The nanobody covers a patch of an antibiotic biosynthesis monooxygenase from Oceanospirillaceae where a helical stretch, bearing both polar and hydrophobic side chains, lies beside β-strands and their neighbouring loops. All structures here are computed, and the changes in binding estimated from them have not been checked by experiment.

Target sequence: MAEKFVIFVALKPESLLDLHELAKRMRIEALKNSACHHYEYHIHDNVRVIRFDQQWESGYSISDEHQNLIDQMIAASAVYDKIDQPKP

Starting nanobody: QVQLVESGGGLVRTGGSLRLSCAASGSISRRTVTKWYRQAPGLQREWIATILSNGGTDYASSVEGRFTGSRENEETVYLYLNNLEPEDTAVYYCEVVESKTWNSYWGQGTQVTVSS

Co-folded model of the target and the binder:
């Protein structure tokens, strides 16, 4: 079984977060995890929006480091939206 | 199902203090990020504070130095409001985001009224 979803994140206007560096580190941590089937991101720098496409084994766990990186992304965000996607 | 309850609002004089709480019940994941917002009548909702799952905090410049957030445990976060001013009058909301799934939940709001 697998869980597939997309997250859209728009950063706060005042955020100084290096979106490219944080997203890259999040992907690295995800791909180290054997439960991760897919983890890609697409950045729209002109409007400071990022899309994460991800697919995981159902019931998966993530590392503490991955969790900490996600926390930073959430903290920097003004708006985020989650879209569950059909399983392949 | 997850439910959030803000509490601790009330009427206080300028210079006074309040402690707000944001408490989650139900099946919430162990790691969450809590954000505090406020909204005065006729204005847009304003982000004011973030409390990370590890207890780290960040604040809007309008409240930095006066407001302090702390995590009591996985389900409960406090926001200490000190040196309150009439401009702090608003409904205060918490949002809790589960870090792994990005599912988010909102409380009903708690009214803070600061008299001059």
């Amino acid at each position: 079984m697998a869980e597939k979803f997309v997250i859209f994140v728009a950063l706060k206007p005042e955020s100084l977060l290096d979106l490219h560096e944080l997203a890259k580190r999040m992907r690295i941590e995800a791909l180290k995890n054997s439960a991760c089937h897919h983890y890609e991101y697409h950045i729209h720098d002109n409007v400071r929006v990022i899309r994460f496409d991800q697919q995981w084994e159902s019931g998966y766990s993530i590392s503490d480091e991955h969790q900490n990186l996600i926390d930073q992304m959430i903290a920097a965000s003004a708006v985020y939206d989650k879209i569950d996607q059909p399983k392949p | 199902q997850v439910q959030l309850v803000e509490s601790g609002g009330g009427l206080v004089r300028t210079g006074g203090s309040l402690r707000l709480s944001c408490a989650a019940s139900g099946s919430i994941s162990r790691r969450t990020v809590t954000k505090w917002y406020r909204q005065a009548p006729g204005l847009q909702r304003e982000w004011i504070a973030t409390i990370l799952s590890n207890g780290g905090t960040d604040y809007a410049s309008s409240v930095e130095g006066r407001f302090t957030g702390s995590r009591e445990n996985e389900e409960t976060v406090y926001l200490y409001l000190n040196n309150l001013e009439p401009e702090d009058t608003a409904v205060y909301y918490c949002e809790v985001v589960e870090s792994k799934t990005w599912n988010s939940y909102w409380g009903q709001g708690t009214q803070v009224t600061v008299s001059s």

Numbering runs sequentially along each chain and follows no antibody scheme. In the starting model, binder W102 in CDR3 lies against target I7, V9, I70, M73, I74 and Y80. Binder R31, S53 and S99 meet the acidic D64 and D71 of the target helix. This design is the current lead, and each variant is built on and compared with the lead of the moment.

R31K with T50V scores below the current lead. In CDR1, R31 forms a salt bridge with target D64, whereas lysine keeps only the packing on target Q67. In CDR2, valine touches target A75 as threonine does. Binder T101 also loses its backbone hydrogen bond to target K82. The missing salt bridge may contribute, but the replacements are not tested separately.

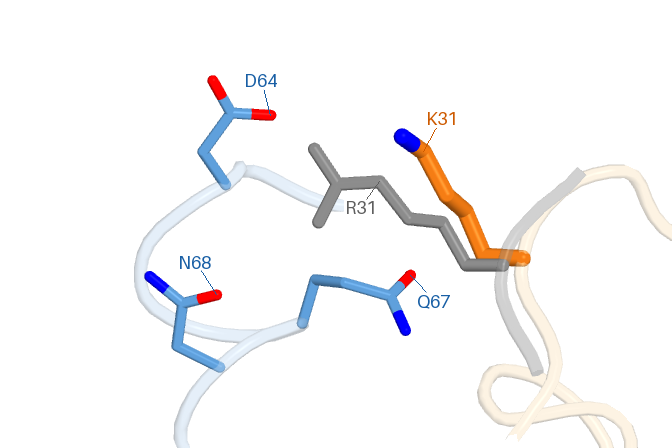
R31K beside target D64, Q67 and N68, with the old side chain gray, the new one orange and target residues blue. Each close-up shows one of several predicted models, with close polar atoms joined by dashes; the text counts only contacts that most of the models share.

With T50L alone, the modelled interaction gets much weaker, and the nanobody has no reliable placement. T50 rests against the small target A75, so the longer leucine plausibly needs more room than this spot offers.

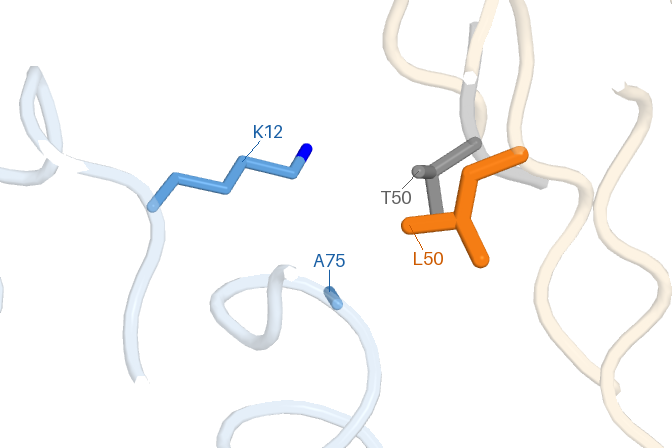
T50L near target K12 and A75.

K35W plus W102E scores far below the current lead and leaves the binding mode uncertain. K35 in CDR1 hydrogen-bonds to target S77 and the backbone of I74 and S77, a network that a bulky indole is unlikely to reproduce. Glutamate at 102 puts a charge where tryptophan meets hydrophobic target side chains. Either change could be damaging.

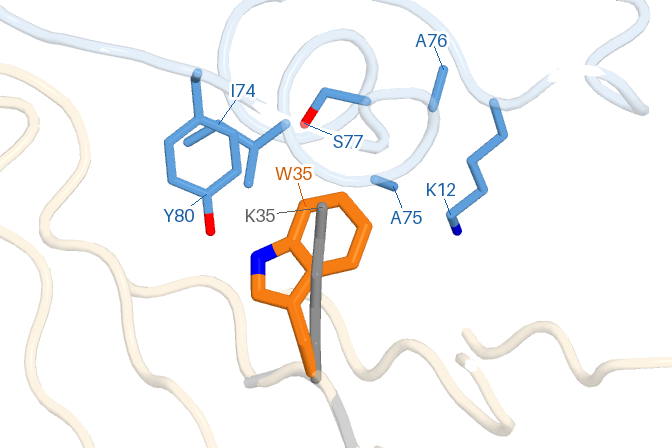
K35W, overlaid on the earlier design's pose, with target I74, A75, S77 and Y80.

E95N leaves the score about level. In CDR3, E95 packs against and hydrogen-bonds to target Y80, while the shorter asparagine makes no lasting contact. Binder W102 gains a backbone hydrogen bond to Y80, which may compensate. The glutamate seems dispensable, but the current lead stays.

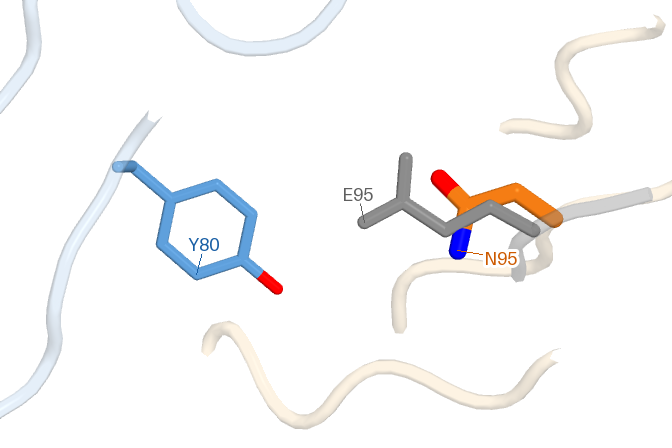
E95N beside target Y80.

Combining R31L and S99F makes the modelled interaction much weaker, with no dependable complex. Leucine cannot keep the salt bridge to target D64, and phenylalanine in CDR3 cannot keep serine's hydrogen bond to target D71. Hydrophobic groups probably suit this acidic face poorly, though their separate effects are unknown.

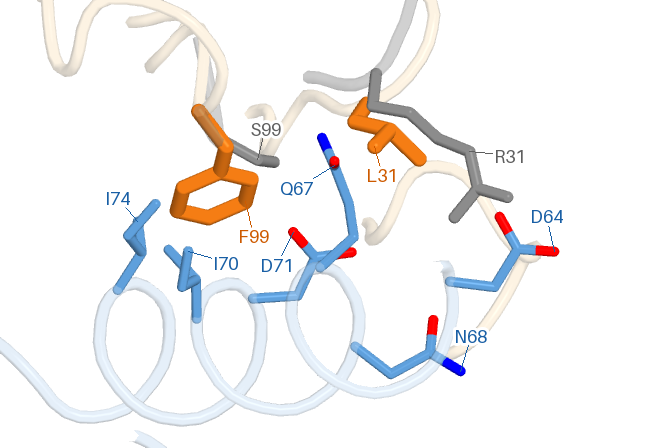
S99F and R31L, overlaid on the earlier design's pose, with target D64, Q67 and D71.

T101N scores above the current lead and takes its place. Both residues at this CDR3 position hydrogen-bond to target K82 through the backbone, so the direct contact does not explain the gain. Binder S104 acquires a hydrogen bond to target Y80, suggesting that asparagine lets the loop settle a little differently.

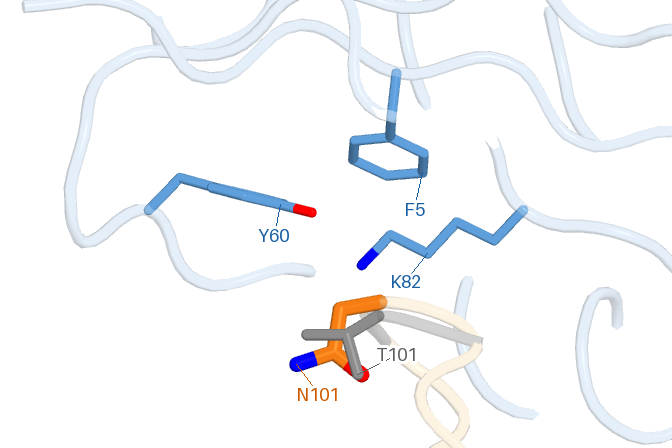
T101N with target F5, Y60 and K82.

The CDR3 pair E98R and S104R leaves the modelled interaction essentially unchanged. E98 only grazes target I74, and R98 has no persistent partner. R104 trades serine's hydrogen bond to target Y80 for packing, a bond to that residue's backbone and a salt bridge with target D81, while binder E95 loses its bond to Y80. The new charge pair brings no net gain, and neither replacement is kept.

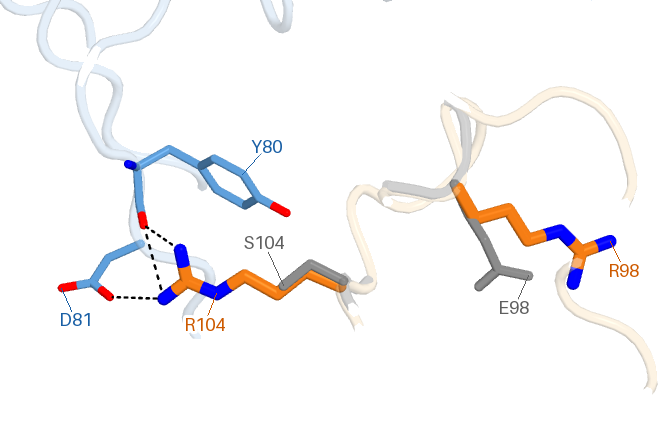
S104R and E98R, with target Y80 and D81.

With V97I and K100V, both in CDR3, the modelled interaction gets stronger, and this variant becomes the current lead. Isoleucine keeps valine's packing on target I74 and Y80 with a slightly larger side chain. V100 gives up lysine's hydrogen bond to the target Y60 backbone but extends the packing from Y60 and I62 to W56 and I70. Binder R31 also gains a hydrogen bond to target Q67. Better hydrophobic fit is a reasonable reading, though the credit belongs to the pair.

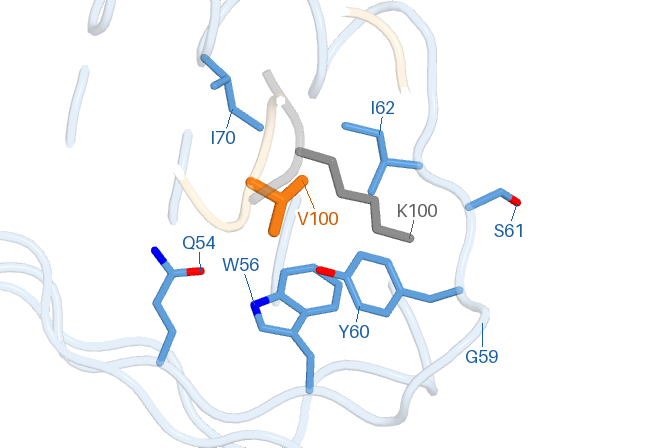
K100V among target W56, Y60, I62 and I70.

S99H with V100Y scores far below the current lead. S99 here hydrogen-bonds to target Q67 and touches I70, and histidine reaches D71 as well. Tyrosine stays on target Y60 and I62 but loses W56 and I70. In CDR1, binder R31, V33 and K35 lose contacts with target Q67, D71 and I74, respectively. The larger rings may be nudging the nanobody off the helix.

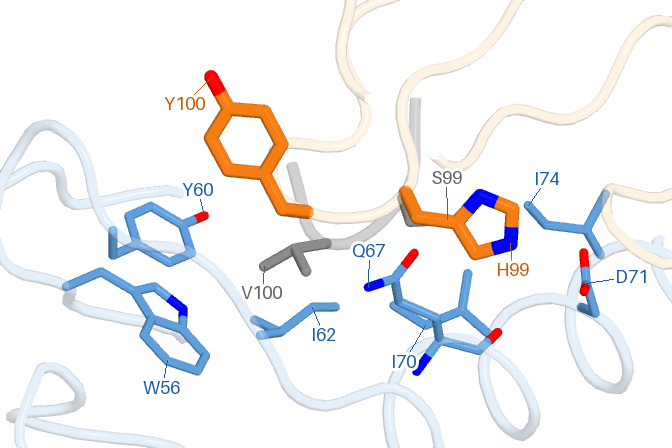
S99H and V100Y with target Y60, I62, Q67, I70 and D71.

For I97H and W102K, the modelled interaction gets much weaker and no clear binding mode emerges. I97 and W102 both cover target I74 and Y80, with the tryptophan extending to I7, V9 and M73. Polar and charged substitutes probably match this oily surface badly, though W102 again changes alongside another residue.

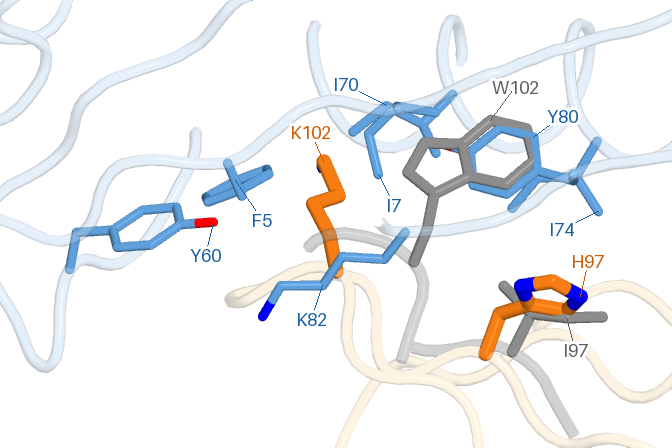
W102K and I97H with target I7, I70, I74 and Y80.

R30A together with T50V also scores far below the current lead. Alanine in CDR1 loses arginine's packing on target Y60, while V50 still touches target A75. Hydrogen bonds from binder R31 to target Q67 and from binder E95 and S104 to target Y80 disappear. T50V has now appeared in two poorer variants, but never by itself.

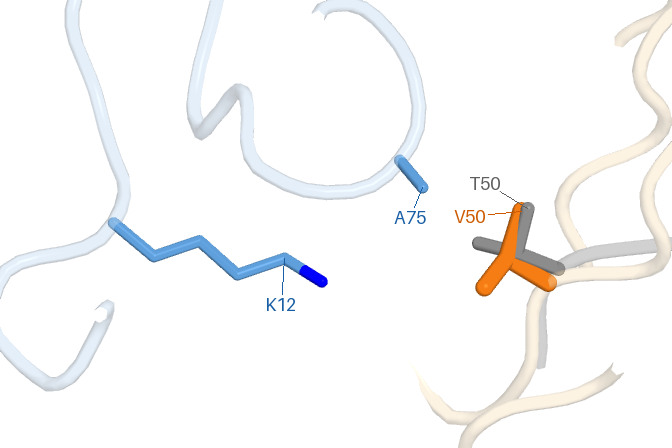
T50V near target K12 and A75.

V33I and S99D make the modelled interaction much weaker, and the nanobody's position becomes uncertain. V33 in CDR1 packs on target D71 and I74, where isoleucine may be crowded. Aspartate replaces the serine bonded to target Q67 and brings a negative charge close to D71, so repulsion is another candidate.

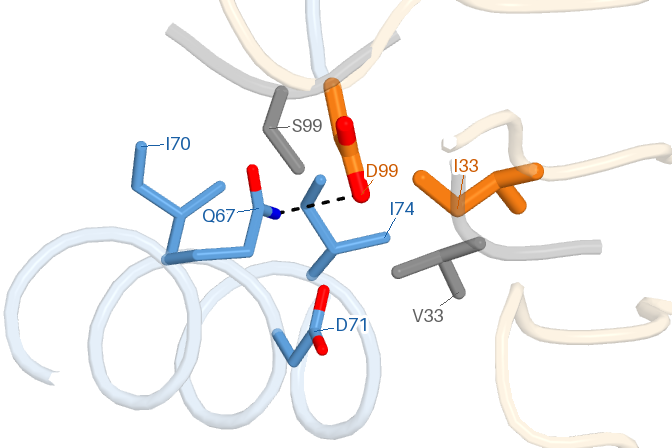
S99D and V33I with target Q67, I70, D71 and I74.

R31Y on its own scores far below the current lead. Tyrosine still packs on target Q67 but loses both the hydrogen bond to it and the salt bridge to D64. A new salt bridge between binder D58 and target K12 does not make up the difference. Packing without polar bonds appears insufficient at position 31.

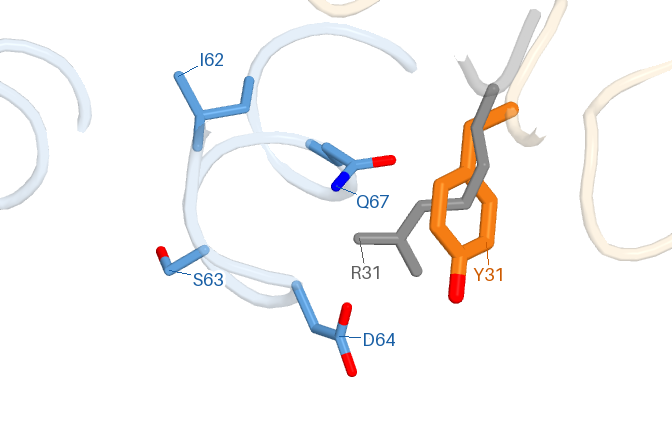
R31Y with target I62, S63, D64 and Q67.

R31Q with T57P scores above the current lead and replaces it. Glutamine gives up the D64 salt bridge and the Q67 hydrogen bond, but it bonds to target N68 and D71 and packs on Q67 and D71. Binder N54 gains a hydrogen bond to N68, while binder S53 loses its bond to D71. Position 57 in CDR2 has no stable target contact before or after, although proline could stiffen the backbone. The amide's new bonds are a plausible source of the gain, but proline's share is unknown.

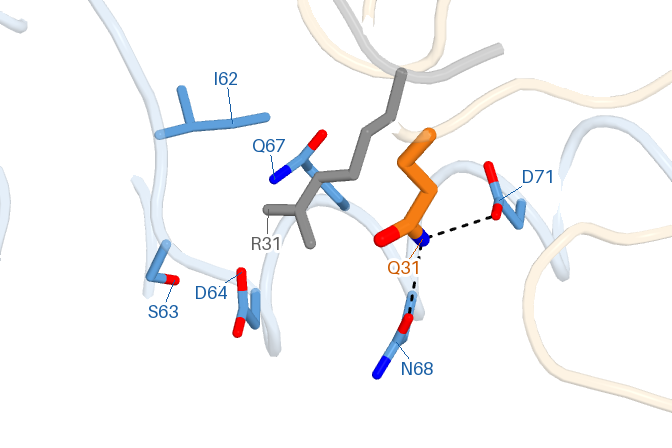
R31Q with target D64, Q67, N68 and D71.

When S99G is paired with N101D, the modelled interaction gets much weaker and no trustworthy placement remains. Glycine removes a side chain that now touches target Q67 and hydrogen-bonds to D71, and it may loosen CDR3. Aspartate could in principle keep the backbone bond to target K82, but adds a charge near target E3.

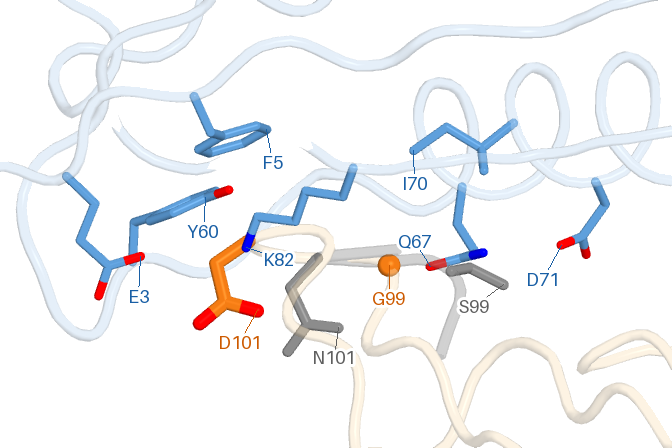
S99G and N101D with target E3, Q67, D71 and K82.

S99A plus N103D scores far below the current lead, again without a settled complex. Alanine lacks the hydroxyl that bonds to target D71. N103 in CDR3 hydrogen-bonds to target K82, and although aspartate looks like a natural partner for lysine, it does not rescue this pair.

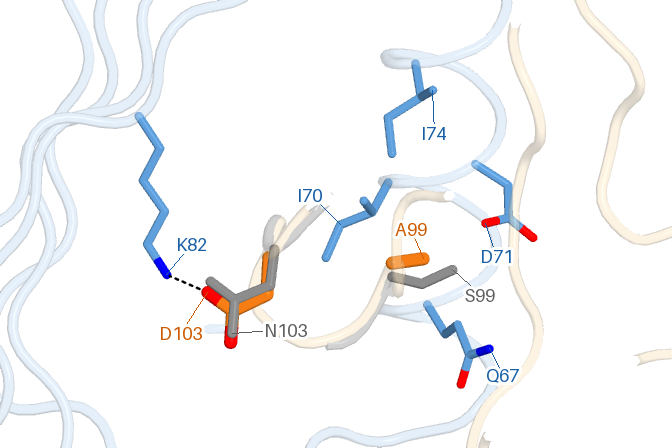
S99A and N103D with target Q67, D71 and K82.

Q31H alone makes the modelled interaction weaker. Histidine hydrogen-bonds to target Q67 and D71, but loses glutamine's bond to N68 and its packing on D71. The flexible amide seems to fit this stretch of helix better than a rigid ring.

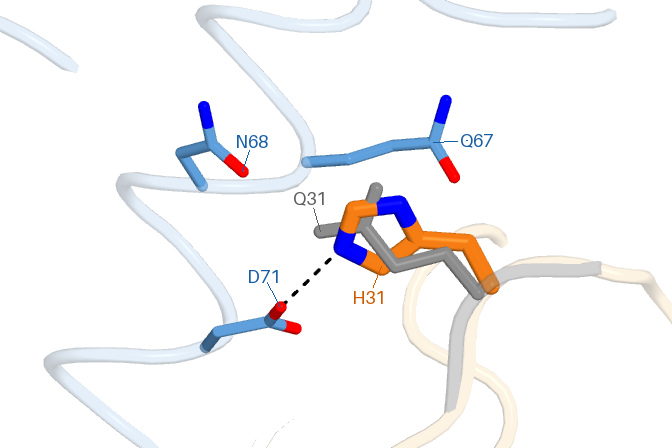
Q31H with target Q67, N68 and D71.

N101L scores below the current lead. Leucine keeps the backbone bond to target K82 and adds packing on target E3, F5 and W56, while binder R30 picks up Y60. However, binder Q31 loses its hydrogen bonds to target N68 and D71. The extra packing in CDR3 may shift the nanobody at the expense of CDR1.

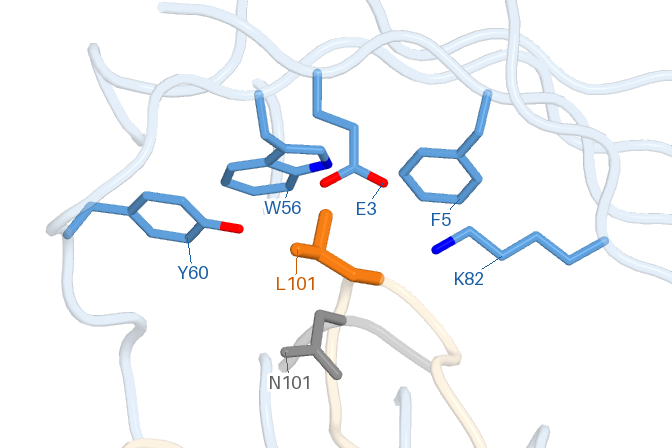
N101L with target E3, F5, W56 and K82.

The best design overall carries R31Q, T57P, V97I, K100V and T101N. It scores far above the starting nanobody, and its interface is predicted with confidence.

Best design: QVQLVESGGGLVRTGGSLRLSCAASGSISRQTVTKWYRQAPGLQREWIATILSNGGPDYASSVEGRFTGSRENEETVYLYLNNLEPEDTAVYYCEVIESVNWNSYWGQGTQVTVSS

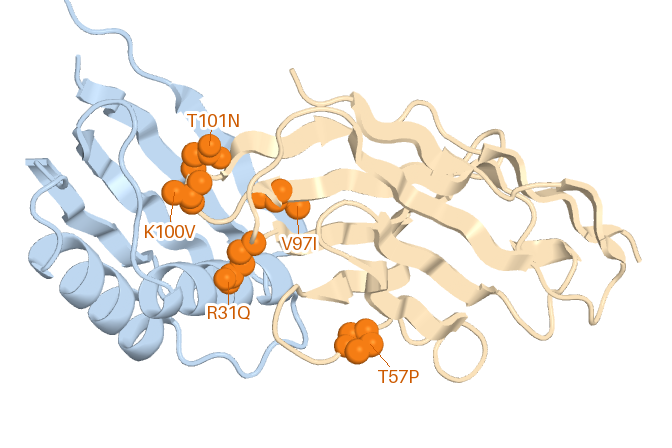
The whole final complex, with the target pale blue, the binder pale orange and side chains that differ from the start as orange spheres.

Against this target, the predictions favor a hydrophobic CDR3 core: tryptophan at binder position 102 over target I7, V9, I70, M73, I74 and Y80, with I97 alongside and a compact V100 on target Y60 and I62. They favor neutral hydrogen-bonding side chains along the polar helix, with binder Q31 and N54 reaching target N68, and binder Q31 and S99 reaching target D71. Every variant that replaces S99 fares much worse, although each also carries a second change. The favored design also retains binder V33 and K35 at target I74, a small T50 at target A75, and binder W47 and D58 at target K12. Its N101 and N103 meet target K82 through a backbone bond and an additional hydrogen bond, respectively.

The predictions argue against rings at binder position 31 and leucine at 50 or 101. Less certainly, since the evidence comes from paired replacements, they disfavor charge at 102 and bulk at 99 or 100. Added salt bridges or packing are not expected to help when they displace the polar contacts along the target helix.